# Shaping a minibinder against an aldolase

The target is 2,4-dihydroxyhept-2-ene-1,7-dioic acid aldolase from Chitinibacteraceae, or possibly one domain of it: MPAAHATVMTPDGARFLFKLCKHFAKKIPVEFDERHGRAAFAFGHCTLTATDESLRFDCVSDSDEALARLQSVVVDHLALMTRANPLPVAWIAGA

The starting design is a 70-residue minibinder: SSAFDRWLAARPRLKREFERIKRKFVSPRAKQMIAEFEAVYRERRGAFGTEEWLGHLEDLEEELEEAAAQ

The two are predicted to dock like this:
């Protein structure tokens, strides 16, 4: 299945994980705690993993088009959370 | 009128809510927070539908209320 991951370097990974998962949970199934989250979109799923220095996203979808859509959802929502201090997202293909 | 102004004019619920927030929160700190949000909103306006944007505006307002309480 098409997959990609990215790790953004930030001391605020757990805070961003919480904000993202809380927001997604308004509309889709999400399970999360302080360090791990899983958001189940209709077009794929995203796993979030926070450390003290990073936030990692792992995305899996049924097609390249669905994966690109999921990646865009992650990037756009993170941009709303980081605002004036953008965190660049560099995707690496594969699990 | 810019493409963003036309885009927003076609979405009166979003325009009305954003203008309401800007009228409600006028401190220099609030204006900075709103400007930073607006920059993302303008750049990524096509990323979300109307209901999702309304949810994001609600989140912004909560943050503004918390900042005002400090």
């Amino acid at each position: 299945m098409p997959a990609a991951h990215a790790t953004v370097m930030t001391p605020d990974g757990a805070r961003f994980l919480f904000k993202l998962c809380k927001h997604f949970a308004k509309k889709i199934p999400v399970e999360f705690d302080e360090r791990h989250g899983r958001a189940a979109f209709a077009f794929g799923h995203c796993t979030l993993t926070a450390t003290d220095e990073s936030l990692r996203f792992d995305c899996v979808s049924d097609s390249d088009e669905a994966l690109a859509r999921l990646q865009s959802v992650v990037v756009d929502h993170l941009a709303l959370m980081t605002r004036a201090n953008p965190l660049p997202v560099a995707w690496i293909a594969g699990a | 009128s810019s493409a963003f102004d036309r885009w927003l004019a076609a979405r009166p619920r979003l325009k009305r809510e954003f203008e309401r927030i800007k009228r409600k929160f006028v401190s220099p700190r609030a204006k900075q927070m709103i400007a930073e949000f607006e920059a993302v909103y303008r750049e990524r306006r096509g990323a979300f539908g109307t209901e999702e944007w309304l949810g994001h505006l609600e989140d912004l307002e909560e943050e503004l209320e918390e900042a005002a309480a400090q």

The target site includes a basic helical stretch bearing Lys19, Lys22, His23, Lys26 and Lys27. Another helical stretch presents Val75, Asp76, His77, Ala79 and Leu80, followed by Arg83 and Ala84 in a loop.

All structures and outcomes here are computed predictions, not laboratory measurements. Every swap is in the binder, and each trial is built on and compared with the best design so far.

## Binder helices 3 and 4

Q: Should I expect p.Glu52His to leave binding intact, or change it?

A: Expect a change for the worse. This helix 4 swap removes a negative charge, but neither the starting design nor the variant docks convincingly, so contacts cannot explain the result.

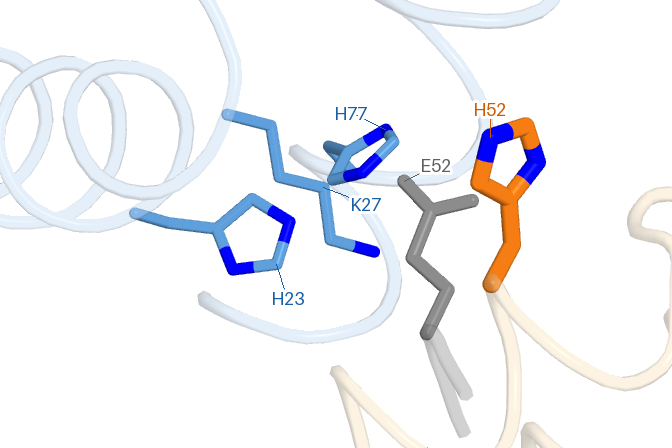
The p.Glu52His swap, with the old side chain gray, the new one orange, and target His23, Lys27 and His77 blue. Throughout, dashed lines are the polar contacts of just the one model drawn; the text follows the consensus of the predictions, so the two can differ.

Q: Together, p.Val40Lys and p.His56Val would impair recognition of the target. True or false?

A: True, predicted recognition is impaired. Helix 3 gains a charge and helix 4 a small hydrophobic side chain. Placement stays uncertain, and neither swap can be singled out.

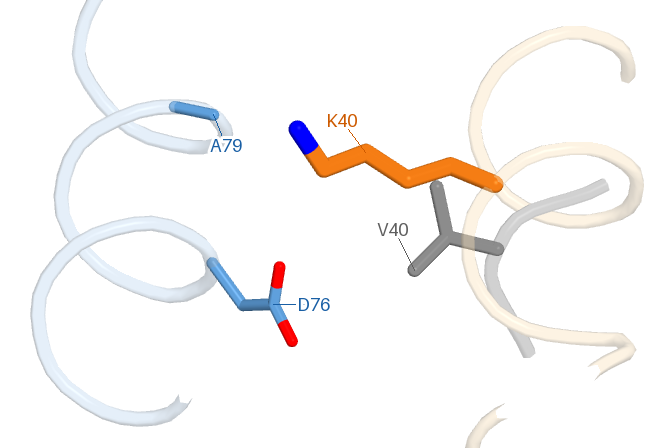
The p.Val40Lys swap with target Asp76 and Ala79, the old binder laid onto the new pose.

Q: Is p.Ala47Tyr likely to strengthen binding?

A: No, it is predicted to weaken it. A methyl side chain on helix 3 becomes a bulky aromatic one, with no reliable pose to show why that hurts.

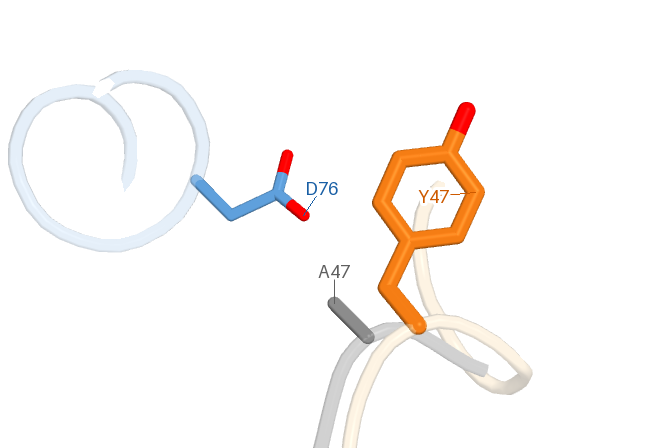
The p.Ala47Tyr swap with target Asp76.

Q: Following p.Glu63Arg, how does the binder compare with the best design so far?

A: It is predicted to bind worse. The charge reversal on helix 4 leaves docking unresolved, so the cause is unclear.

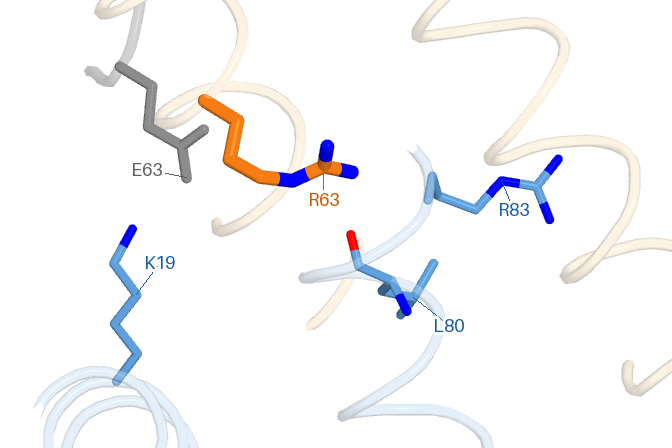
The p.Glu63Arg swap with target Lys19, Leu80 and Arg83.

Q: Is p.Val40Ser an upgrade?

A: No, the prediction is more of a sidegrade. A small polar residue on helix 3 still yields no dependable pose, and the starting design stays.

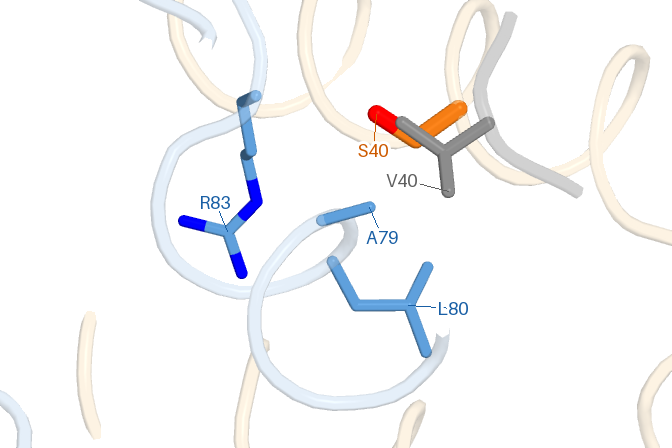
The p.Val40Ser swap with target Ala79, Leu80 and Arg83.

Q: Would the p.His56Thr variant be a stronger or a weaker candidate?

A: Stronger, by prediction, and the swap is kept. The binder now takes a credible pose, with Thr56 on helix 4 resting against target Leu80. Threonine is compact and carries a methyl group, which may fit beside leucine more easily than a histidine ring does.

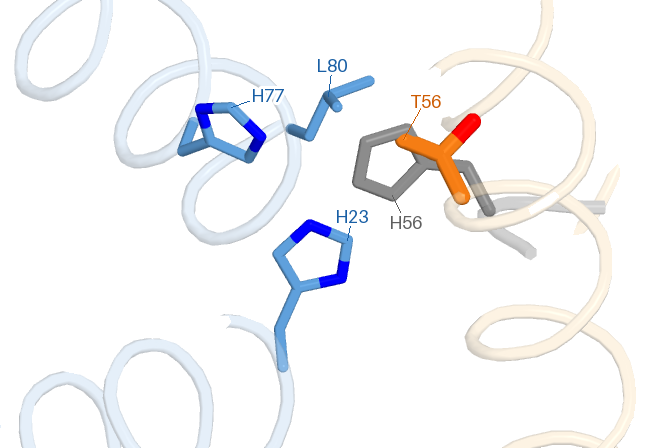
The p.His56Thr swap with target His23, His77 and Leu80.

## Around target Leu80 and the basic helix

Q: Should I expect p.Met33Gln with p.Phe37Asn to leave binding intact, or change it?

A: Expect a large change for the worse. Beforehand, on binder helix 3, Phe37 lies against target Leu80 and Arg83, while Met33 only grazes that arginine. With amides at both positions, docking becomes uncertain. Lost aromatic packing is a plausible cause, though the swaps are not tested separately.

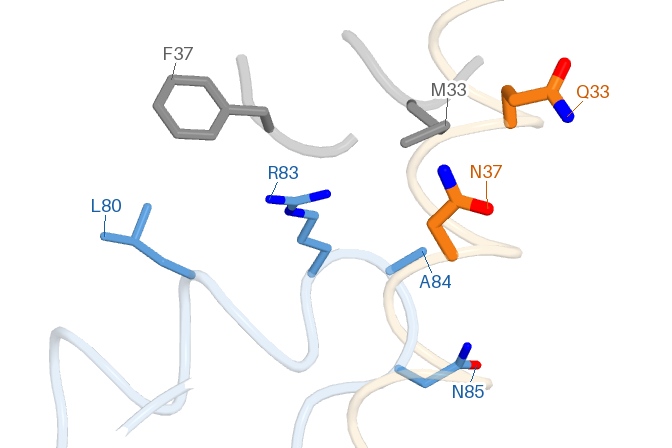
The p.Phe37Asn and p.Met33Gln swaps, laid onto the earlier pose, with target Leu80, Arg83, Ala84 and Asn85.

Q: Together, p.Ala39Glu and p.Asp59Tyr would impair recognition. True or false?

A: True, modelled recognition suffers. Binder Ala39 on helix 3 has no lasting target contact. Asp59 on helix 4, however, touches and hydrogen-bonds to target His23 and forms a salt bridge with target Lys26. The variant cannot be placed reliably, perhaps because tyrosine lacks the carboxylate, although the other swap may contribute.

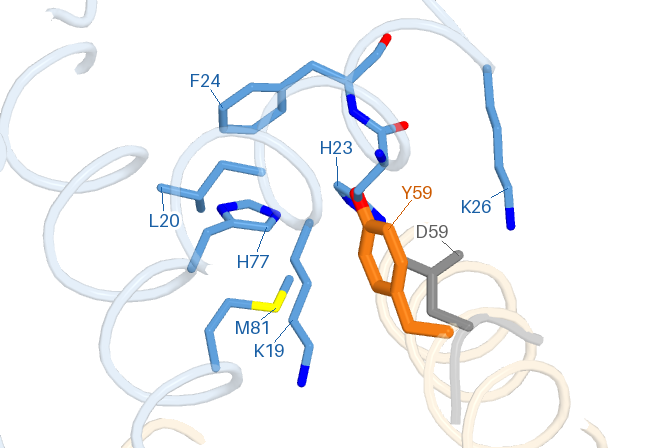
The p.Asp59Tyr swap, laid onto the earlier pose, with target residues including His23 and Lys26.

Q: Is p.Ala47Asn with p.Gly55Asp likely to strengthen binding?

A: Yes, according to the prediction, and both are carried forward. Binder Asn47 keeps alanine's contact with target Asp76 and adds a hydrogen bond to it. On helix 4, Gly55 only brushes target His23, whereas Asp55 forms a salt bridge with target Lys27 and meets target Lys26 through packing and a backbone hydrogen bond.

In exchange, binder Glu52 and Glu62 lose their bridges to target Lys27 and Lys26, respectively. The new polar pairings seem to outweigh that loss, but neither swap earns the credit alone.

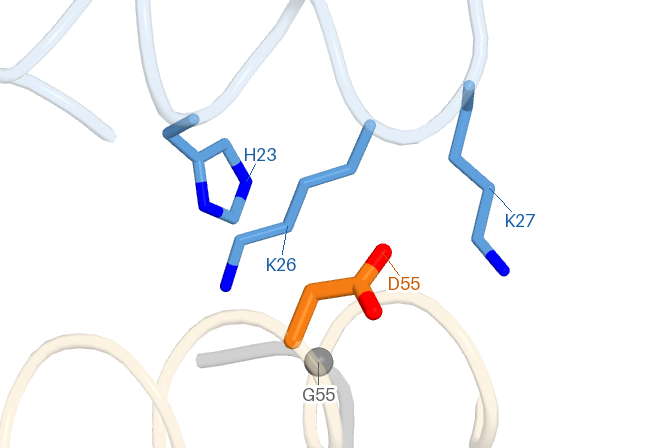
The p.Gly55Asp swap with target His23, Lys26 and Lys27.

Q: Following p.Asn47Ser and p.Thr56His, how does the binder compare with the best design so far?

A: Its predicted binding is worse. Binder Ser47 retains the packing and hydrogen bond with target Asp76, and His56 reaches target His23 as well as Leu80. Binder Arg44, though, no longer lies against target Asp76. The result fits the earlier preference for threonine over histidine without isolating it, and shows that an added contact need not mean a better design.

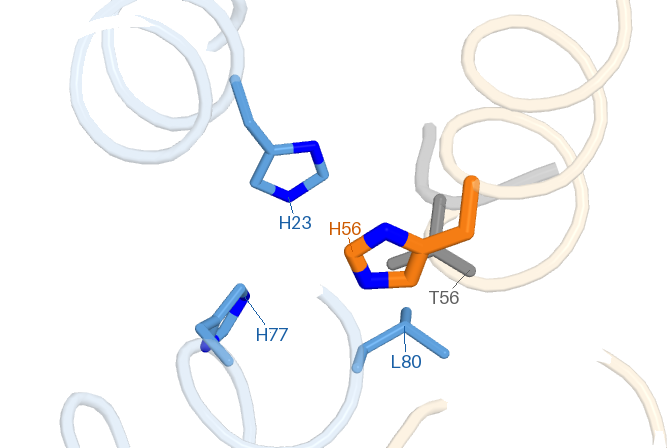
The p.Thr56His swap with target His23, His77 and Leu80.

Q: Is p.Glu62Tyr an upgrade?

A: No, it is a steep predicted downgrade. Glu62 on binder helix 4 forms a salt bridge with target Lys22, and with neutral tyrosine no trustworthy pose remains. Charge pairing probably helps hold this helix in place.

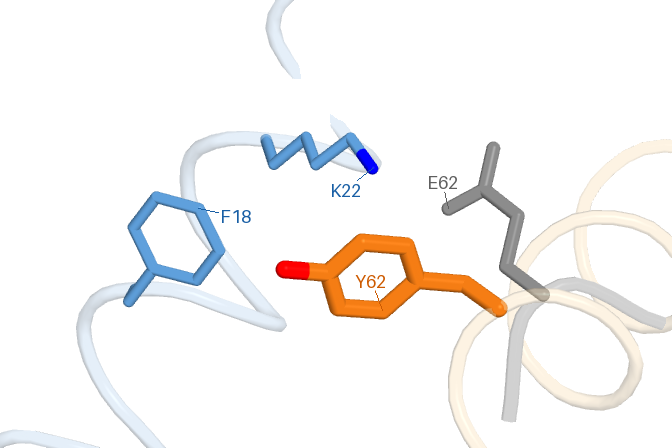
The p.Glu62Tyr swap with target Phe18 and Lys22.

## The middle of binder helix 3

Q: Would the p.Tyr41Phe variant be a stronger or a weaker candidate?

A: Much stronger, as modelled, and the swap is kept. Neither ring touches the target consistently, so direct contacts do not explain the gain. Removing the hydroxyl might improve the binder's internal packing, but that is conjecture.

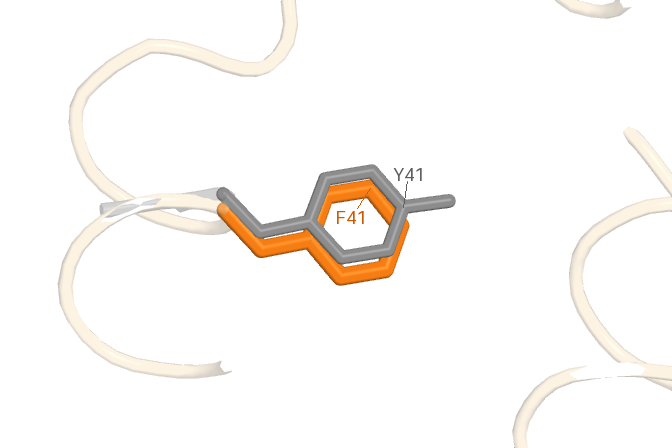
The p.Tyr41Phe swap, with no target residue near enough to draw.

Q: Should I expect p.Arg44Asn to leave binding intact, or change it?

A: Expect it to become far worse. Binder Arg44 lies along target Asp76 and Ala79 and forms a salt bridge with the aspartate. With asparagine the pose is uncertain, probably because this short, neutral side chain supplies neither the reach nor the charge.

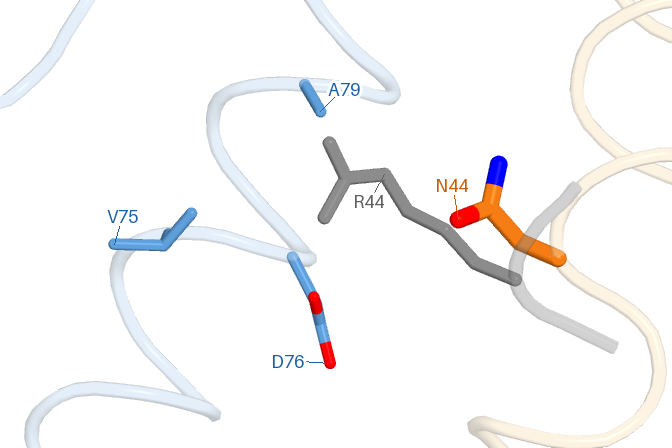
The p.Arg44Asn swap with target Val75, Asp76 and Ala79.

## Around target His23 and His77

Q: Together, p.Val26Ala and p.Asp59Phe would impair recognition. True or false?

A: True, predicted recognition falls sharply. Binder loop position 26 makes no stable target contact before or after. Binder Phe59 gives up aspartate's hydrogen bond to target His23 and bridge to Lys26, and instead nestles among target His23, His77, Leu80 and Met81.

The pose shifts. Binder Met33 gains packing and Glu36 a salt bridge with target Arg83, and binder Phe48 meets target Ser72. Meanwhile, binder Glu36, Phe37 and Val40 part from target Ala84, Arg83 and Ala79, respectively. Nonpolar contact appears a poor substitute for the polar anchor, though the loop swap may also matter.

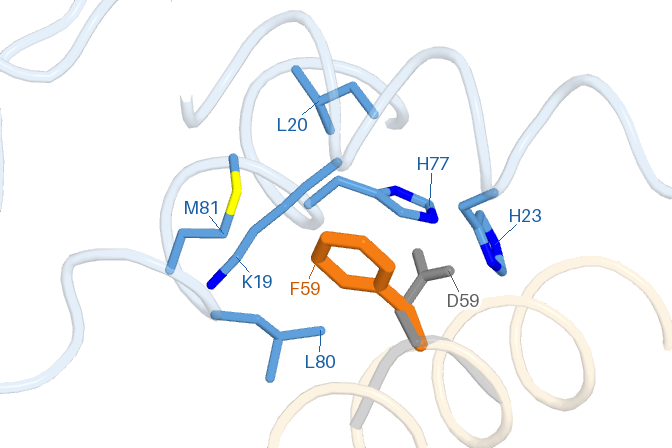
The p.Asp59Phe swap with target residues including His23, His77, Leu80 and Met81, the old binder laid onto the new pose.

Q: Is p.Phe48Leu likely to strengthen binding?

A: Yes, the prediction improves, and the swap is carried forward. In the binder loop after helix 3, Phe48 touches target Asp76, His77 and Leu80, while leucine keeps only Asp76 and His77. The smaller side chain may let its neighbours settle better, but the contacts alone do not explain the gain.

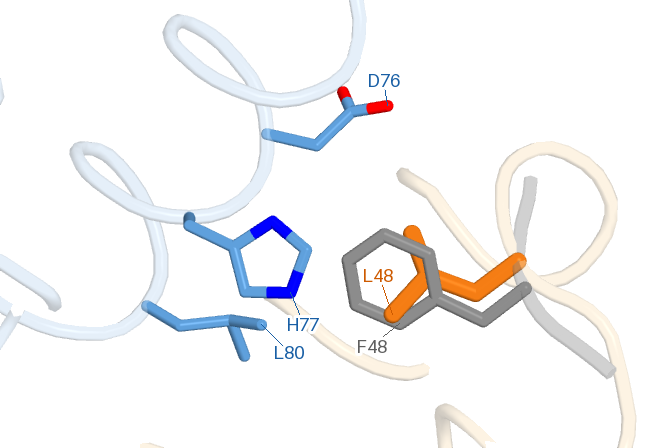
The p.Phe48Leu swap with target Asp76, His77 and Leu80.

Q: Following p.Asp59Tyr alone, how does the binder compare with the best design so far?

A: It is predicted to bind far worse. Binder Asp59 links target His23 and Lys26, and with tyrosine no convincing pose emerges. This trial isolates the position and, consistent with both earlier aromatic replacements, suggests that a small carboxylate suits it.

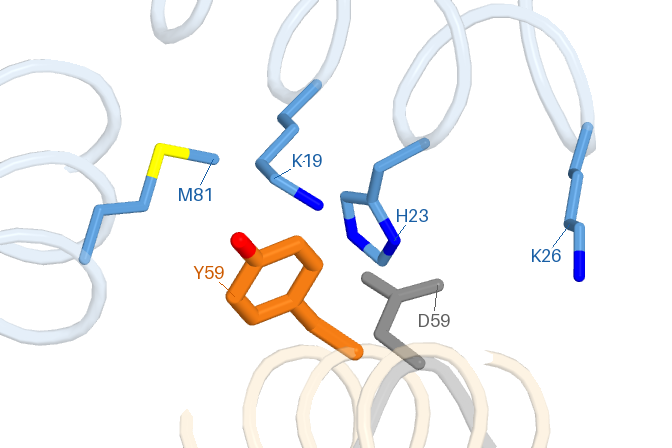
The p.Asp59Tyr swap with target Lys19, His23, Lys26 and Met81.

Q: Is p.Arg44Tyr with p.Thr56Tyr an upgrade?

A: No, it is a large computed downgrade. Beforehand, binder Arg44 pairs with target Asp76 and touches Ala79, while binder Thr56 sits against target His23 and Leu80. Afterwards, docking is unreliable. Lost charge at 44, crowding at 56, or both could be responsible.

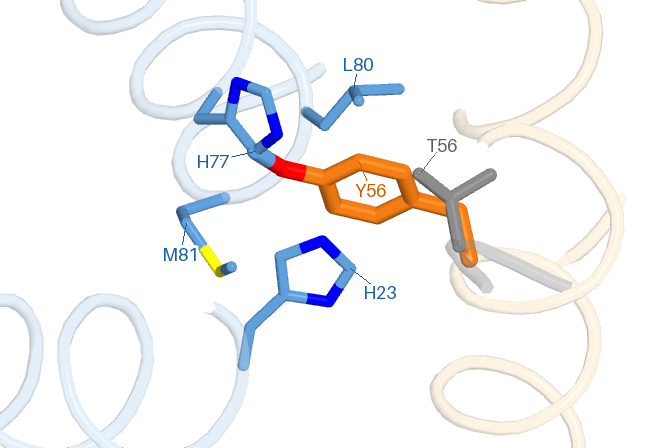
The p.Thr56Tyr swap with target His23, His77, Leu80 and Met81.

## The whole interface

The overall best design carries p.Tyr41Phe, p.Ala47Asn, p.Phe48Leu, p.Gly55Asp and p.His56Thr: SSAFDRWLAARPRLKREFERIKRKFVSPRAKQMIAEFEAVFRERRGNLGTEEWLDTLEDLEEELEEAAAQ

It is predicted to be far better than the starting design, with a confidently modelled interface.

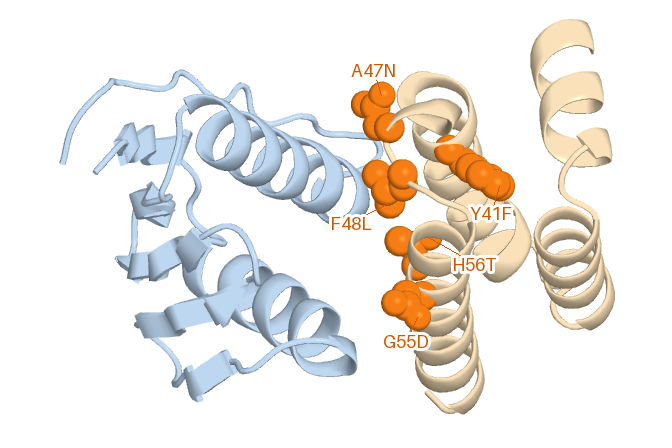
The final complex, with the target pale blue, the binder pale orange, and side chains that differ from the start as orange spheres.

The predictions favor an acidic face on binder helix 4. Its Asp55 pairs with target Lys27, Glu58 and Asp59 with target Lys26, Glu62 with target Lys22, and Glu63 with target Arg83. Single swaps most strongly support Glu62 and Asp59, the latter also hydrogen-bonding to target His23.

Around target Leu80, they favor a compact Thr56 alongside the binder's nonpolar Phe37, Val40 and Trp53, with binder Glu36 against the neighbouring target loop. Facing target Asp76, they favor a long, positive Arg44, a hydrogen-bonding residue such as Asn47, and leucine over phenylalanine at 48. Away from direct contact, they strongly prefer phenylalanine to tyrosine at binder position 41.

The predictions argue against aromatic rings in place of the binder's acids at 59 and 62, a neutral residue at 44 and a bulky ring at 56, and against making 33 and 37 polar together.